# Minibinder design against an Achromobacter head-tail adaptor protein

The target was a head-tail adaptor protein from Achromobacter, possibly one domain of it. The site lay mostly on loops, where exposed hydrophobic side chains sat among charged ones.

Target sequence: MLAYRLRHRVAIEELSTVRGSDGRVETWQALALDSDTVFDSVPAEVLTGPGREVIASGAPQESGVARVAIRWFPISDERLGRCRIVWNGRAYRIESVETDRTARQEWRFRAVADKGRGV

Starting binder, 73 residues: NPEVEAALARLSGSTLRRIYARFGTLEGIYRAHRRFMRLVARERLEGITMDDFINFLLFLVEDSEARRAAAQQ

Computed backbone of the complex, before any changes:
């Protein structure tokens, strides 16, 4: 039963262009299918596991993989793949988006923690 | 709409109760179906079935229940 697994809350955000004082600015905003369906806090299954760490690298260390599942809703996988997931105050870059095309009971994501400290 | 009614008839009684709690009446569910079809068209989705509509209803029900539960804490 899918609903039993959906014990957490996530936001799904889409990059949006808004007009600022000096022109257009891209900002993350909660995904909205219409005025009544906004994804600022949706029930989700969130399973975290060991991310692949870059242990001996001089690169910044930001690891964490989350597998996220939510109830299916009518959106293209291309549009959803351009979103990010926010969970527990942390942003996750979506690496894959899947659904079972014949059953379409859930969207499943593999997402990796955003570095969060600039580019 | 006999397709919507047939799809609802396949659901368990407890699931149906939750759907009716969210949408009120069969007419409310018909309005949700029209909304669903508009979203499908806007997103240019193909191969959409009545089972997909039921999954959309459950999404809306689960979202509403989760928001209500959060408000009670």
């Amino acid at each position: 039963m899918l609903a039993y697994r959906l014990r957490h809350r996530v936001a799904i955000e889409e990059l949006s262009t808004v007009r600022g004082s000096d022109g257009r600015v891209e900002t993350w905003q909660a995904l909205a299918l219409d005025s009544d369906t906004v994804f600022d806090s949706v029930p989700a299954e969130v399973l975290t596991g060991p991310g692949r760490e870059v242990i001996a690298s001089g690169a910044p260390q930001e690891s964490g993989v989350a597998r996220v599942a939510i109830r299916w809703f009518p959106i293209s996988d291309e549009r959803l793949g351009r979103c990010r997931i926010v969970w527990n105050g942390r942003a996750y870059r979506i690496e894959s988006v899947e659904t079972d095309r014949t059953a379409r009971q859930e969207w499943r994501f593999r997402a990796v923690a955003d570095k969060g400290r600039g580019v | 709409n006999p397709e919507v009614e047939a799809a609802l008839a396949r659901l368990s009684g407890s699931t149906l109760r939750r759907i009716y709690a969210r949408f009120g009446t069969l007419e409310g569910i018909y309005r949700a179906h029209r909304r669903f079809m508009r979203l499908v068209a806007r997103e240019r989705l193909e191969g959409i079935t009545m089972d997909d509509f039921i999954n959309f209803l459950l999404f809306l029900v689960e979202d509403s229940e989760a928001r209500r539960a959060a408000a009670q804490q």

The binder's third and fourth helices and the loop between them covered the target's Trp72–Ser76 stretch, reaching Leu33–Asp40 on one side and Arg104 on another. All structures and effects on binding described here were computed predictions, not measurements. Each mutant was built on the running best, initially the starting binder, and compared with it. Replacements always refer to binder positions.

## L39N + E43V + D63E

Binder Leu39 packed against target Leu33 and Pro74, while binder Asp63 grazed target Ser41 and Pro43. Binder Glu43 lay against target Ile75, hydrogen-bonded to the Ser76 backbone and formed a salt bridge with Arg79. Predicted binding was greatly reduced, and the complex could not be modelled reliably. A polar residue in a hydrophobic contact and the removal of an acidic partner were both plausible causes.

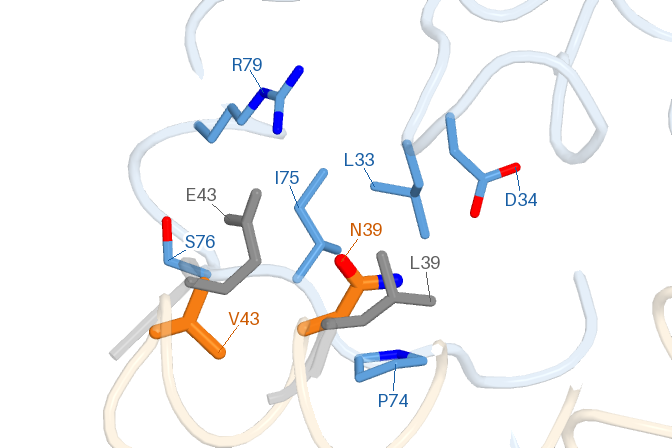
E43V and L39N near target Leu33, Pro74, Ile75 and Arg79, with old side chains in gray, new ones in orange and target residues in blue. Throughout, dashed lines are the polar contacts of just the one model drawn; the text goes by what most predictions agree on, which may be fewer bonds.

## R42L + E43M + E62R

Binder Arg42 hydrogen-bonded to the target's Leu33 backbone, close to the like charge of Arg79. Binder Glu43 and Glu62 paired with target Arg79 and Arg71, respectively. The mutant ranked lower and had no dependable binding pose. Removing both acids, and putting a positive charge near target Arg71, probably spoiled the charge match.

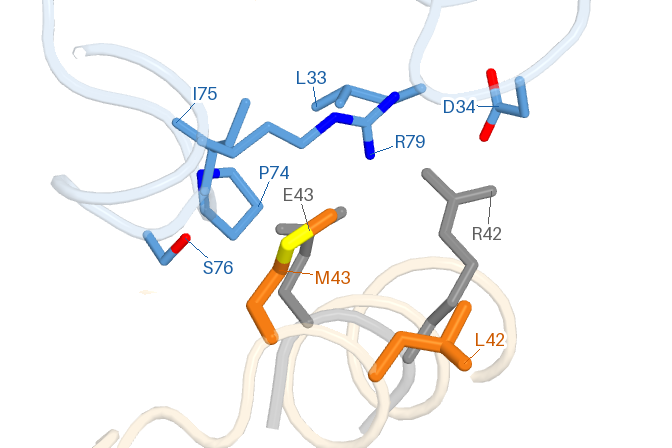
E43M and R42L beside target Leu33, Ile75, Ser76 and Arg79.

## E43D + I48Y + R67K

Binder Glu43 contacted target Ile75, Ser76 and Arg79, and binder Ile48 rested on target Trp72. Binder Arg67 bonded to the target's Val38 backbone and paired with Asp40. Computed binding went down, leaving the binder's placement uncertain. Since both charges were preserved, the bulky tyrosine was a reasonable but unproven suspect.

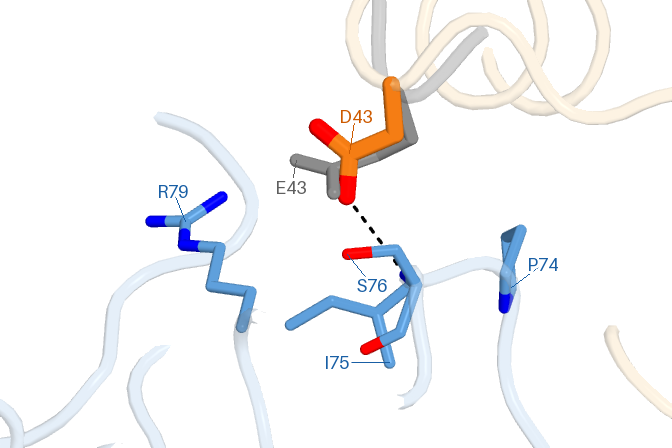
E43D with target Pro74, Ile75, Ser76 and Arg79.

## R42E + D52S + E62D

Binder Arg42 bonded to the target's Leu33 backbone, and binder Glu62 paired with target Arg71. Binder Asp52 touched target Trp72 and formed a salt bridge with Arg104. Predicted binding was essentially unchanged, so the starting binder remained the running best. Binder Glu42 made no lasting contact, Ser52 kept only target Trp72, and the shorter Asp62 still paired with target Arg71. The lost bonds appeared dispensable in this combination.

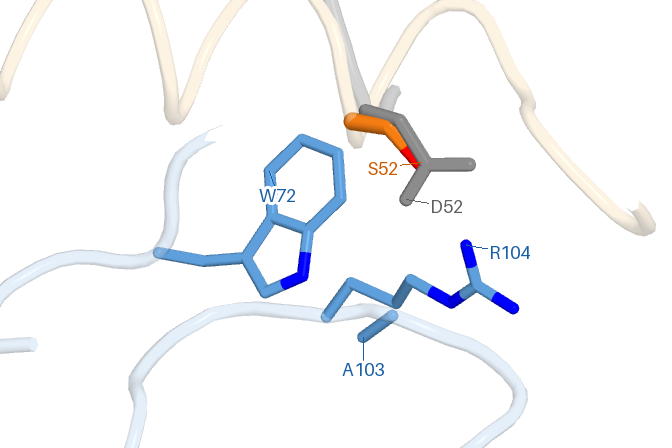
D52S beside target Trp72, Ala103 and Arg104.

## E43D + N55R + L58Y

Binder Glu43 paired with target Arg79, binder Asn55 bonded to the backbone of target Ala103 and Arg104, and binder Leu58 leaned on target Arg71. The mutant ranked about level. Binder Asp43 lost the salt bridge but kept target Ile75 and the Ser76 backbone bond. Binder Arg55 bonded to target Ala103 and packed on Arg104, while binder Tyr58 had no steady partner. Aspartate could thus serve at 43, suggesting that its earlier companions had caused that decline.

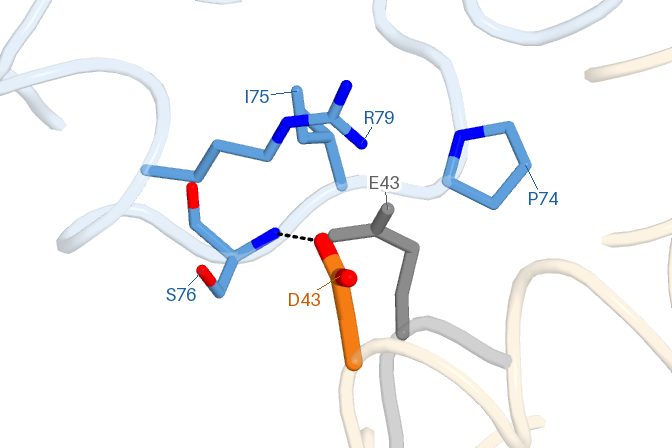
E43D next to target Ile75, Ser76 and Arg79.

## R42E + A66H

Binder Arg42 bonded to the target's Leu33 backbone, and binder Ala66 only brushed target Arg9. Computed binding held about steady. Binder Glu42 again made no stable contact, whereas His66 packed against and hydrogen-bonded to target Arg9. This peripheral gain either mattered little or offset the loss.

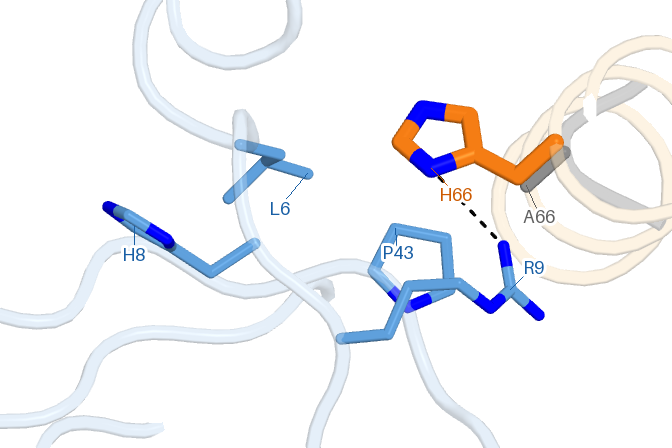
A66H among target Leu6, His8, Arg9 and Pro43.

## G47F + R67H

The backbone of binder Gly47 bonded to target Arg104, and binder Arg67 engaged target Val38 and Asp40. Predicted binding hardly moved. Neither new residue held a contact, although binder Asn55 picked up target Gln105. These polar links at the rim seemed to contribute little.

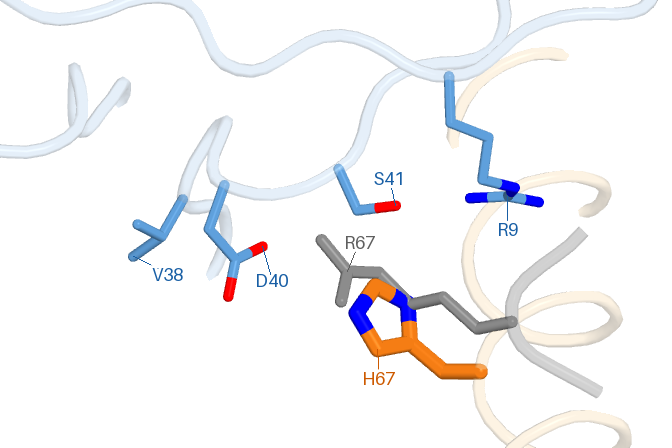
R67H near target Val38, Asp40 and Ser41.

## F36V + L58M

Binder Phe36 packed on target Trp72 and Pro74, and binder Leu58 on target Arg71. The ranking stayed about the same. Both new side chains lost steady contact, while binder Phe56 gained target Phe73, perhaps compensating for the missing ring.

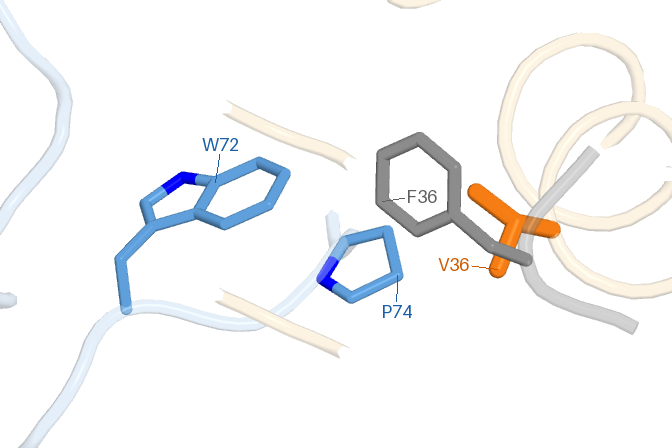
F36V opposite target Trp72 and Pro74.

## L39N + L45Y

Binder Leu39 covered target Leu33 and Pro74, and binder Leu45 lay along target Pro74, Ile75 and Ser76. Predicted binding was reduced, and no trustworthy pose emerged. The leucines flanked the same proline, so added polarity at one or bulk at the other may have disrupted that patch.

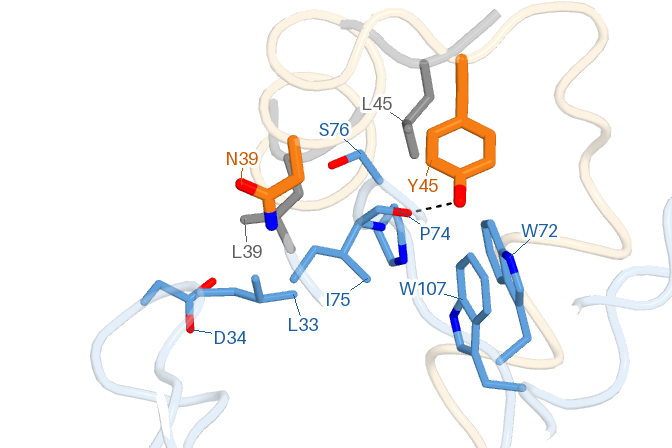
L45Y and L39N around target Leu33, Pro74, Ile75 and Ser76.

## F36L + L60Y + A70S

Binder Phe36 touched target Trp72 and Pro74, binder Leu60 grazed target Thr37, and binder Ala70 had no stable contact. Computed binding was much as before. Binder Leu36 kept target Pro74, binder Tyr60 hydrogen-bonded to target Thr37, and binder Ser70 stayed free. Binder Asn55 and Glu62 also gained target Arg71 and Ala3, respectively. Again, position 36 appeared not to need a ring.

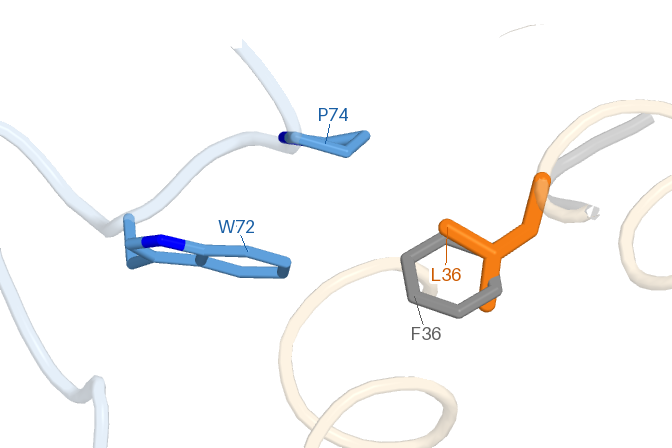
F36L with target Trp72 and Pro74.

## F56I + A70E

Binder Phe56 rested on target Pro74, while binder Ala70 held no contact. The mutant ranked roughly even with the running best. Binder Ile56 packed on target Trp72 instead, and binder Glu70 found no partner. Binder Arg35 and Asp63 gained salt bridges to target Asp36 and Arg9, respectively, and binder Glu46 lost its backbone bond to target Arg104. These exchanges may have cancelled out.

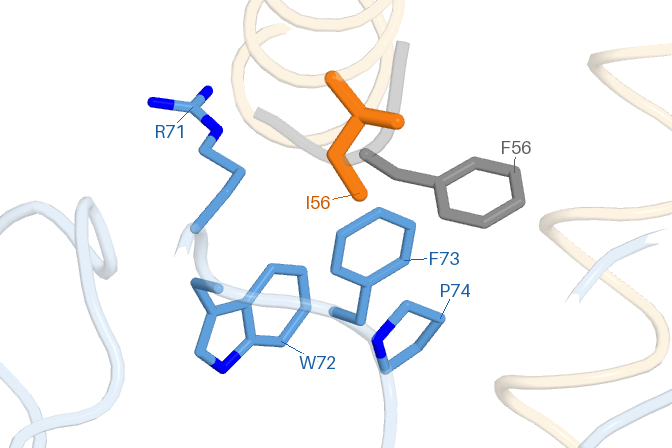
F56I beside target Arg71, Trp72, Phe73 and Pro74.

## S14E + D63Y

Binder Ser14, in the second helix, made no steady target contact, and binder Asp63 barely reached target Ser41 and Pro43. Predicted binding was greatly improved, and this mutant became the running best. Binder Tyr63 packed against target Thr37 and Val42 and hydrogen-bonded to the Val38 backbone, while binder Phe56 gained target Phe73. Tyrosine can cover nonpolar surface while its hydroxyl satisfies a backbone group. It was the likelier cause because binder Glu14 stayed off the interface, although neither replacement was tested alone.

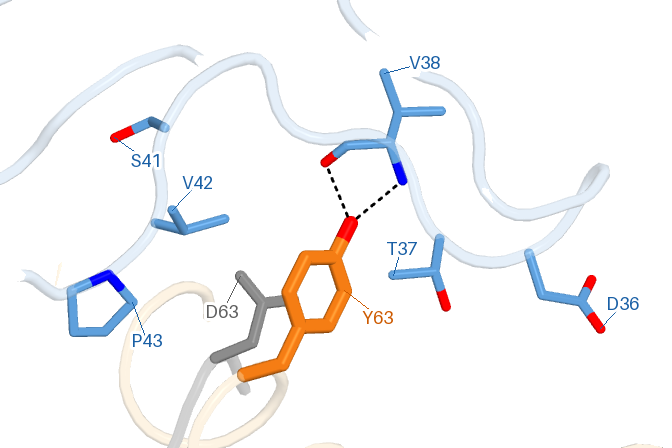
D63Y against target Thr37, Val38 and Val42.

## T25S + M37R + N55I

Binder Thr25 and Met37 had no stable target contacts, whereas binder Asn55 bonded to the backbone of target Ala103 and Arg104. Computed binding went up, and all three replacements joined the running best. Binder Ser25 and Arg37 remained out of contact, but Ile55 packed against target Arg71, Trp72 and Gln105. Burying a nonpolar side chain there was probably worth more than the exposed hydrogen bonds it displaced.

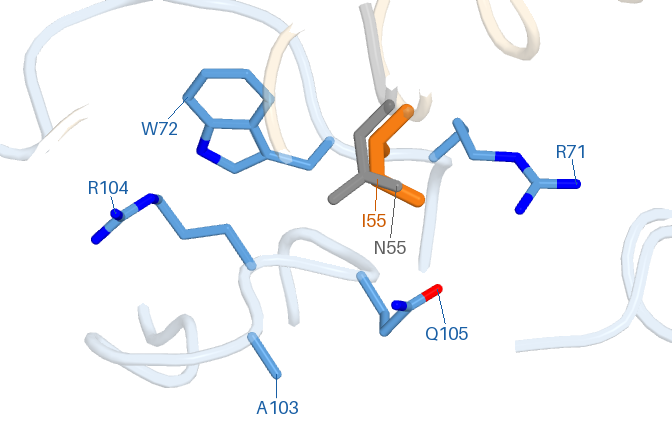
N55I among target Arg71, Trp72, Arg104 and Gln105.

## L39I + E43L

Binder Leu39 spanned target Leu33 and Pro74, and binder Glu43 engaged target Ile75, Ser76 and Arg79. The mutant ranked far lower. Binder Ile39 kept only target Pro74, and binder Leu43 only target Ile75. Binder Leu45 lost target Ser76 and binder Phe56 lost target Leu33, though binder Ala66 gained a backbone bond to target Arg9. Altered branching at 39 and the absence of a hydrogen-bond acceptor at 43 could each have loosened the patch.

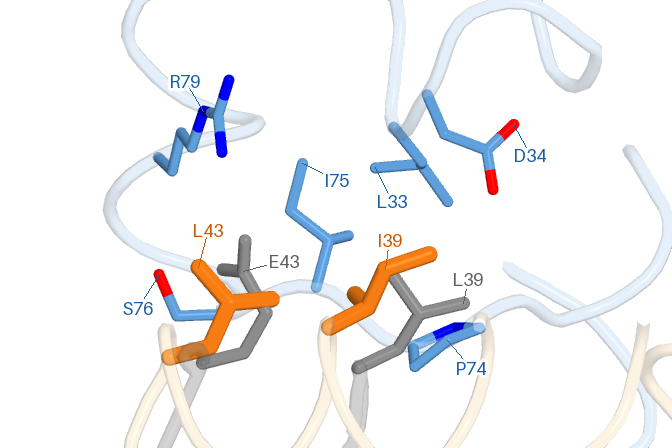
E43L and L39I near target Leu33, Pro74, Ser76 and Arg79.

## I55N + F56W

Binder Ile55 packed on target Arg71, Trp72 and Gln105, and binder Phe56 on target Leu33, Phe73 and Pro74. Computed binding fell sharply. Binder Asn55 bonded only to the target's Ala103 backbone, and binder Trp56 lost target Leu33. Binder Arg35 and Tyr63 lost target Thr37 and binder Phe59 lost target Phe73, while binder Glu62 added packing on target Arg71. The larger ring may have displaced the helix, compounding the loss of isoleucine.

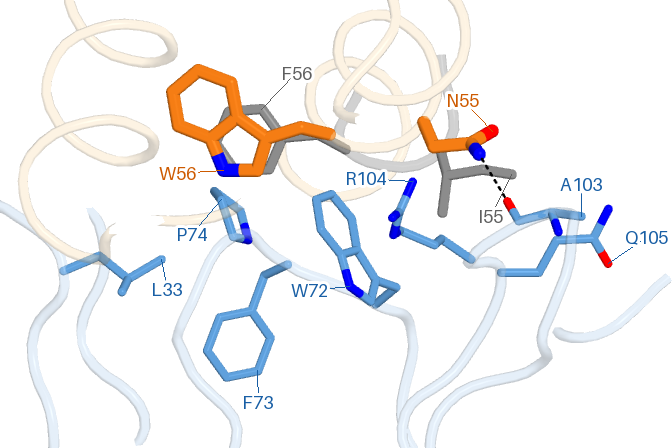
F56W and I55N with target Leu33, Trp72, Phe73, Pro74 and Ala103.

## R35L + D52S + I55N

Binder Arg35 paired with target Asp34 and bonded to Thr37, binder Asp52 contacted target Trp72 and Arg104, and binder Ile55 packed on target Arg71, Trp72 and Gln105. Predicted binding was reduced. Binder Leu35 merely grazed target Asp34, binder Ser52 kept only target Trp72, and binder Arg42 lost its bond to target Leu33. Binder Asn55 touched target Gln105 and resumed its original backbone bonds. Because D52S had been tolerated earlier, the other replacements were likelier causes.

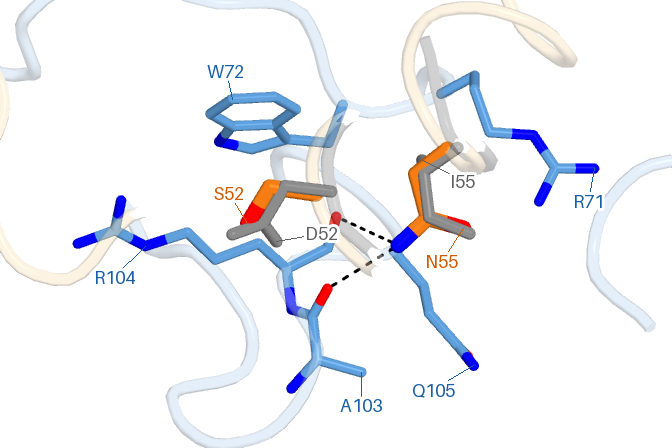
I55N and D52S beside target Arg71, Trp72, Arg104 and Gln105.

## L45V + Y63P

Binder Leu45 lay along target Pro74 through Ser76, and binder Tyr63 engaged target Thr37, Val38 and Val42. This mutant ranked much lower, with no reliable model of the complex. Proline removed the tyrosine's ring and hydroxyl and probably distorted the helix, while valine may have been too short for its pocket.

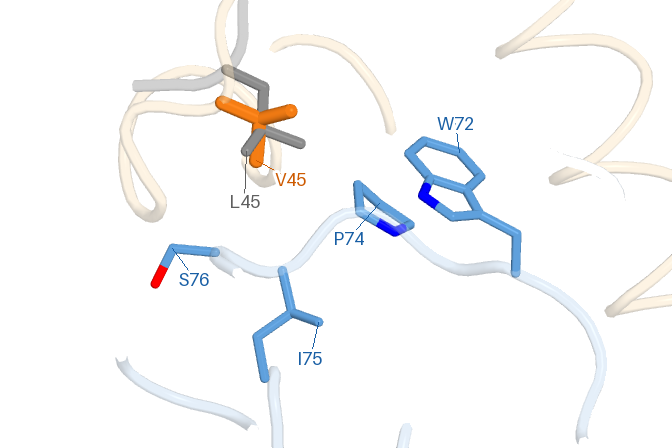
L45V near target Trp72, Pro74, Ile75 and Ser76.

## F36L + L39F + I48Y

Binder Phe36 touched target Trp72 and Pro74, binder Leu39 target Leu33 and Pro74, and binder Ile48 target Trp72 and Arg104. Computed binding dropped steeply. Binder Leu36 kept target Pro74, and binder Phe39 added target Asp34 to its contacts. However, binder Tyr48 only skimmed target Arg104, and binder Phe56 lost target Leu33 and Phe73. F36L had been tolerated before, so crowding by the new rings was the likelier explanation.

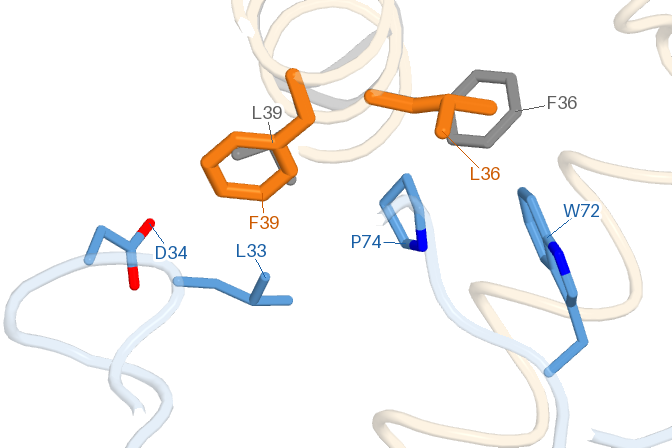
L39F and F36L against target Leu33, Asp34, Trp72 and Pro74.

## The overall best design

The best design carried S14E + T25S + M37R + N55I + D63Y. It ranked far higher than the starting binder, and its interface was predicted with confidence.

Final sequence: NPEVEAALARLSGETLRRIYARFGSLEGIYRAHRRFRRLVARERLEGITMDDFIIFLLFLVEYSEARRAAAQQ

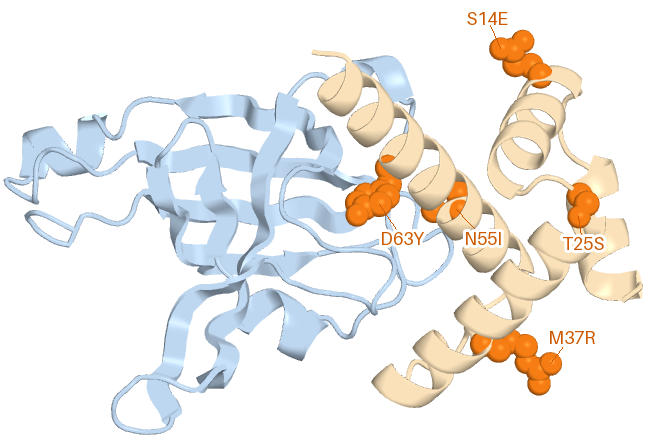
The final complex, with the target in pale blue, the binder in pale orange and side chains that differ from the start as orange spheres.

## What the target wants from a binder

The predictions favored closely fitted hydrophobic packing around target Leu33 and Trp72–Ile75, carried by binder Leu39, Leu45, Ile48 and Phe56, with Phe59 reaching target Phe39 and Phe73. The gains came with tyrosine at binder position 63, against target Thr37, Val38 and Val42, and isoleucine at 55, against target Arg71, Trp72 and Gln105. They also favored an acid at binder position 43, able to bond to the target's Ser76 backbone, and were consistent with keeping binder Arg35 near target Asp34 and an acid at binder position 62 near target Arg71.

Binder positions 36, 42, 47, 52, 58, 66, 67 and 70 tolerated at least some replacements. The predictions argued against replacing binder Leu39 or Leu45, using a nonpolar residue at 43, putting tyrosine at 48, tryptophan at 56 or proline at 63, and returning to asparagine at 55. Every mutant combined several replacements, so these preferences for individual positions remained inferences.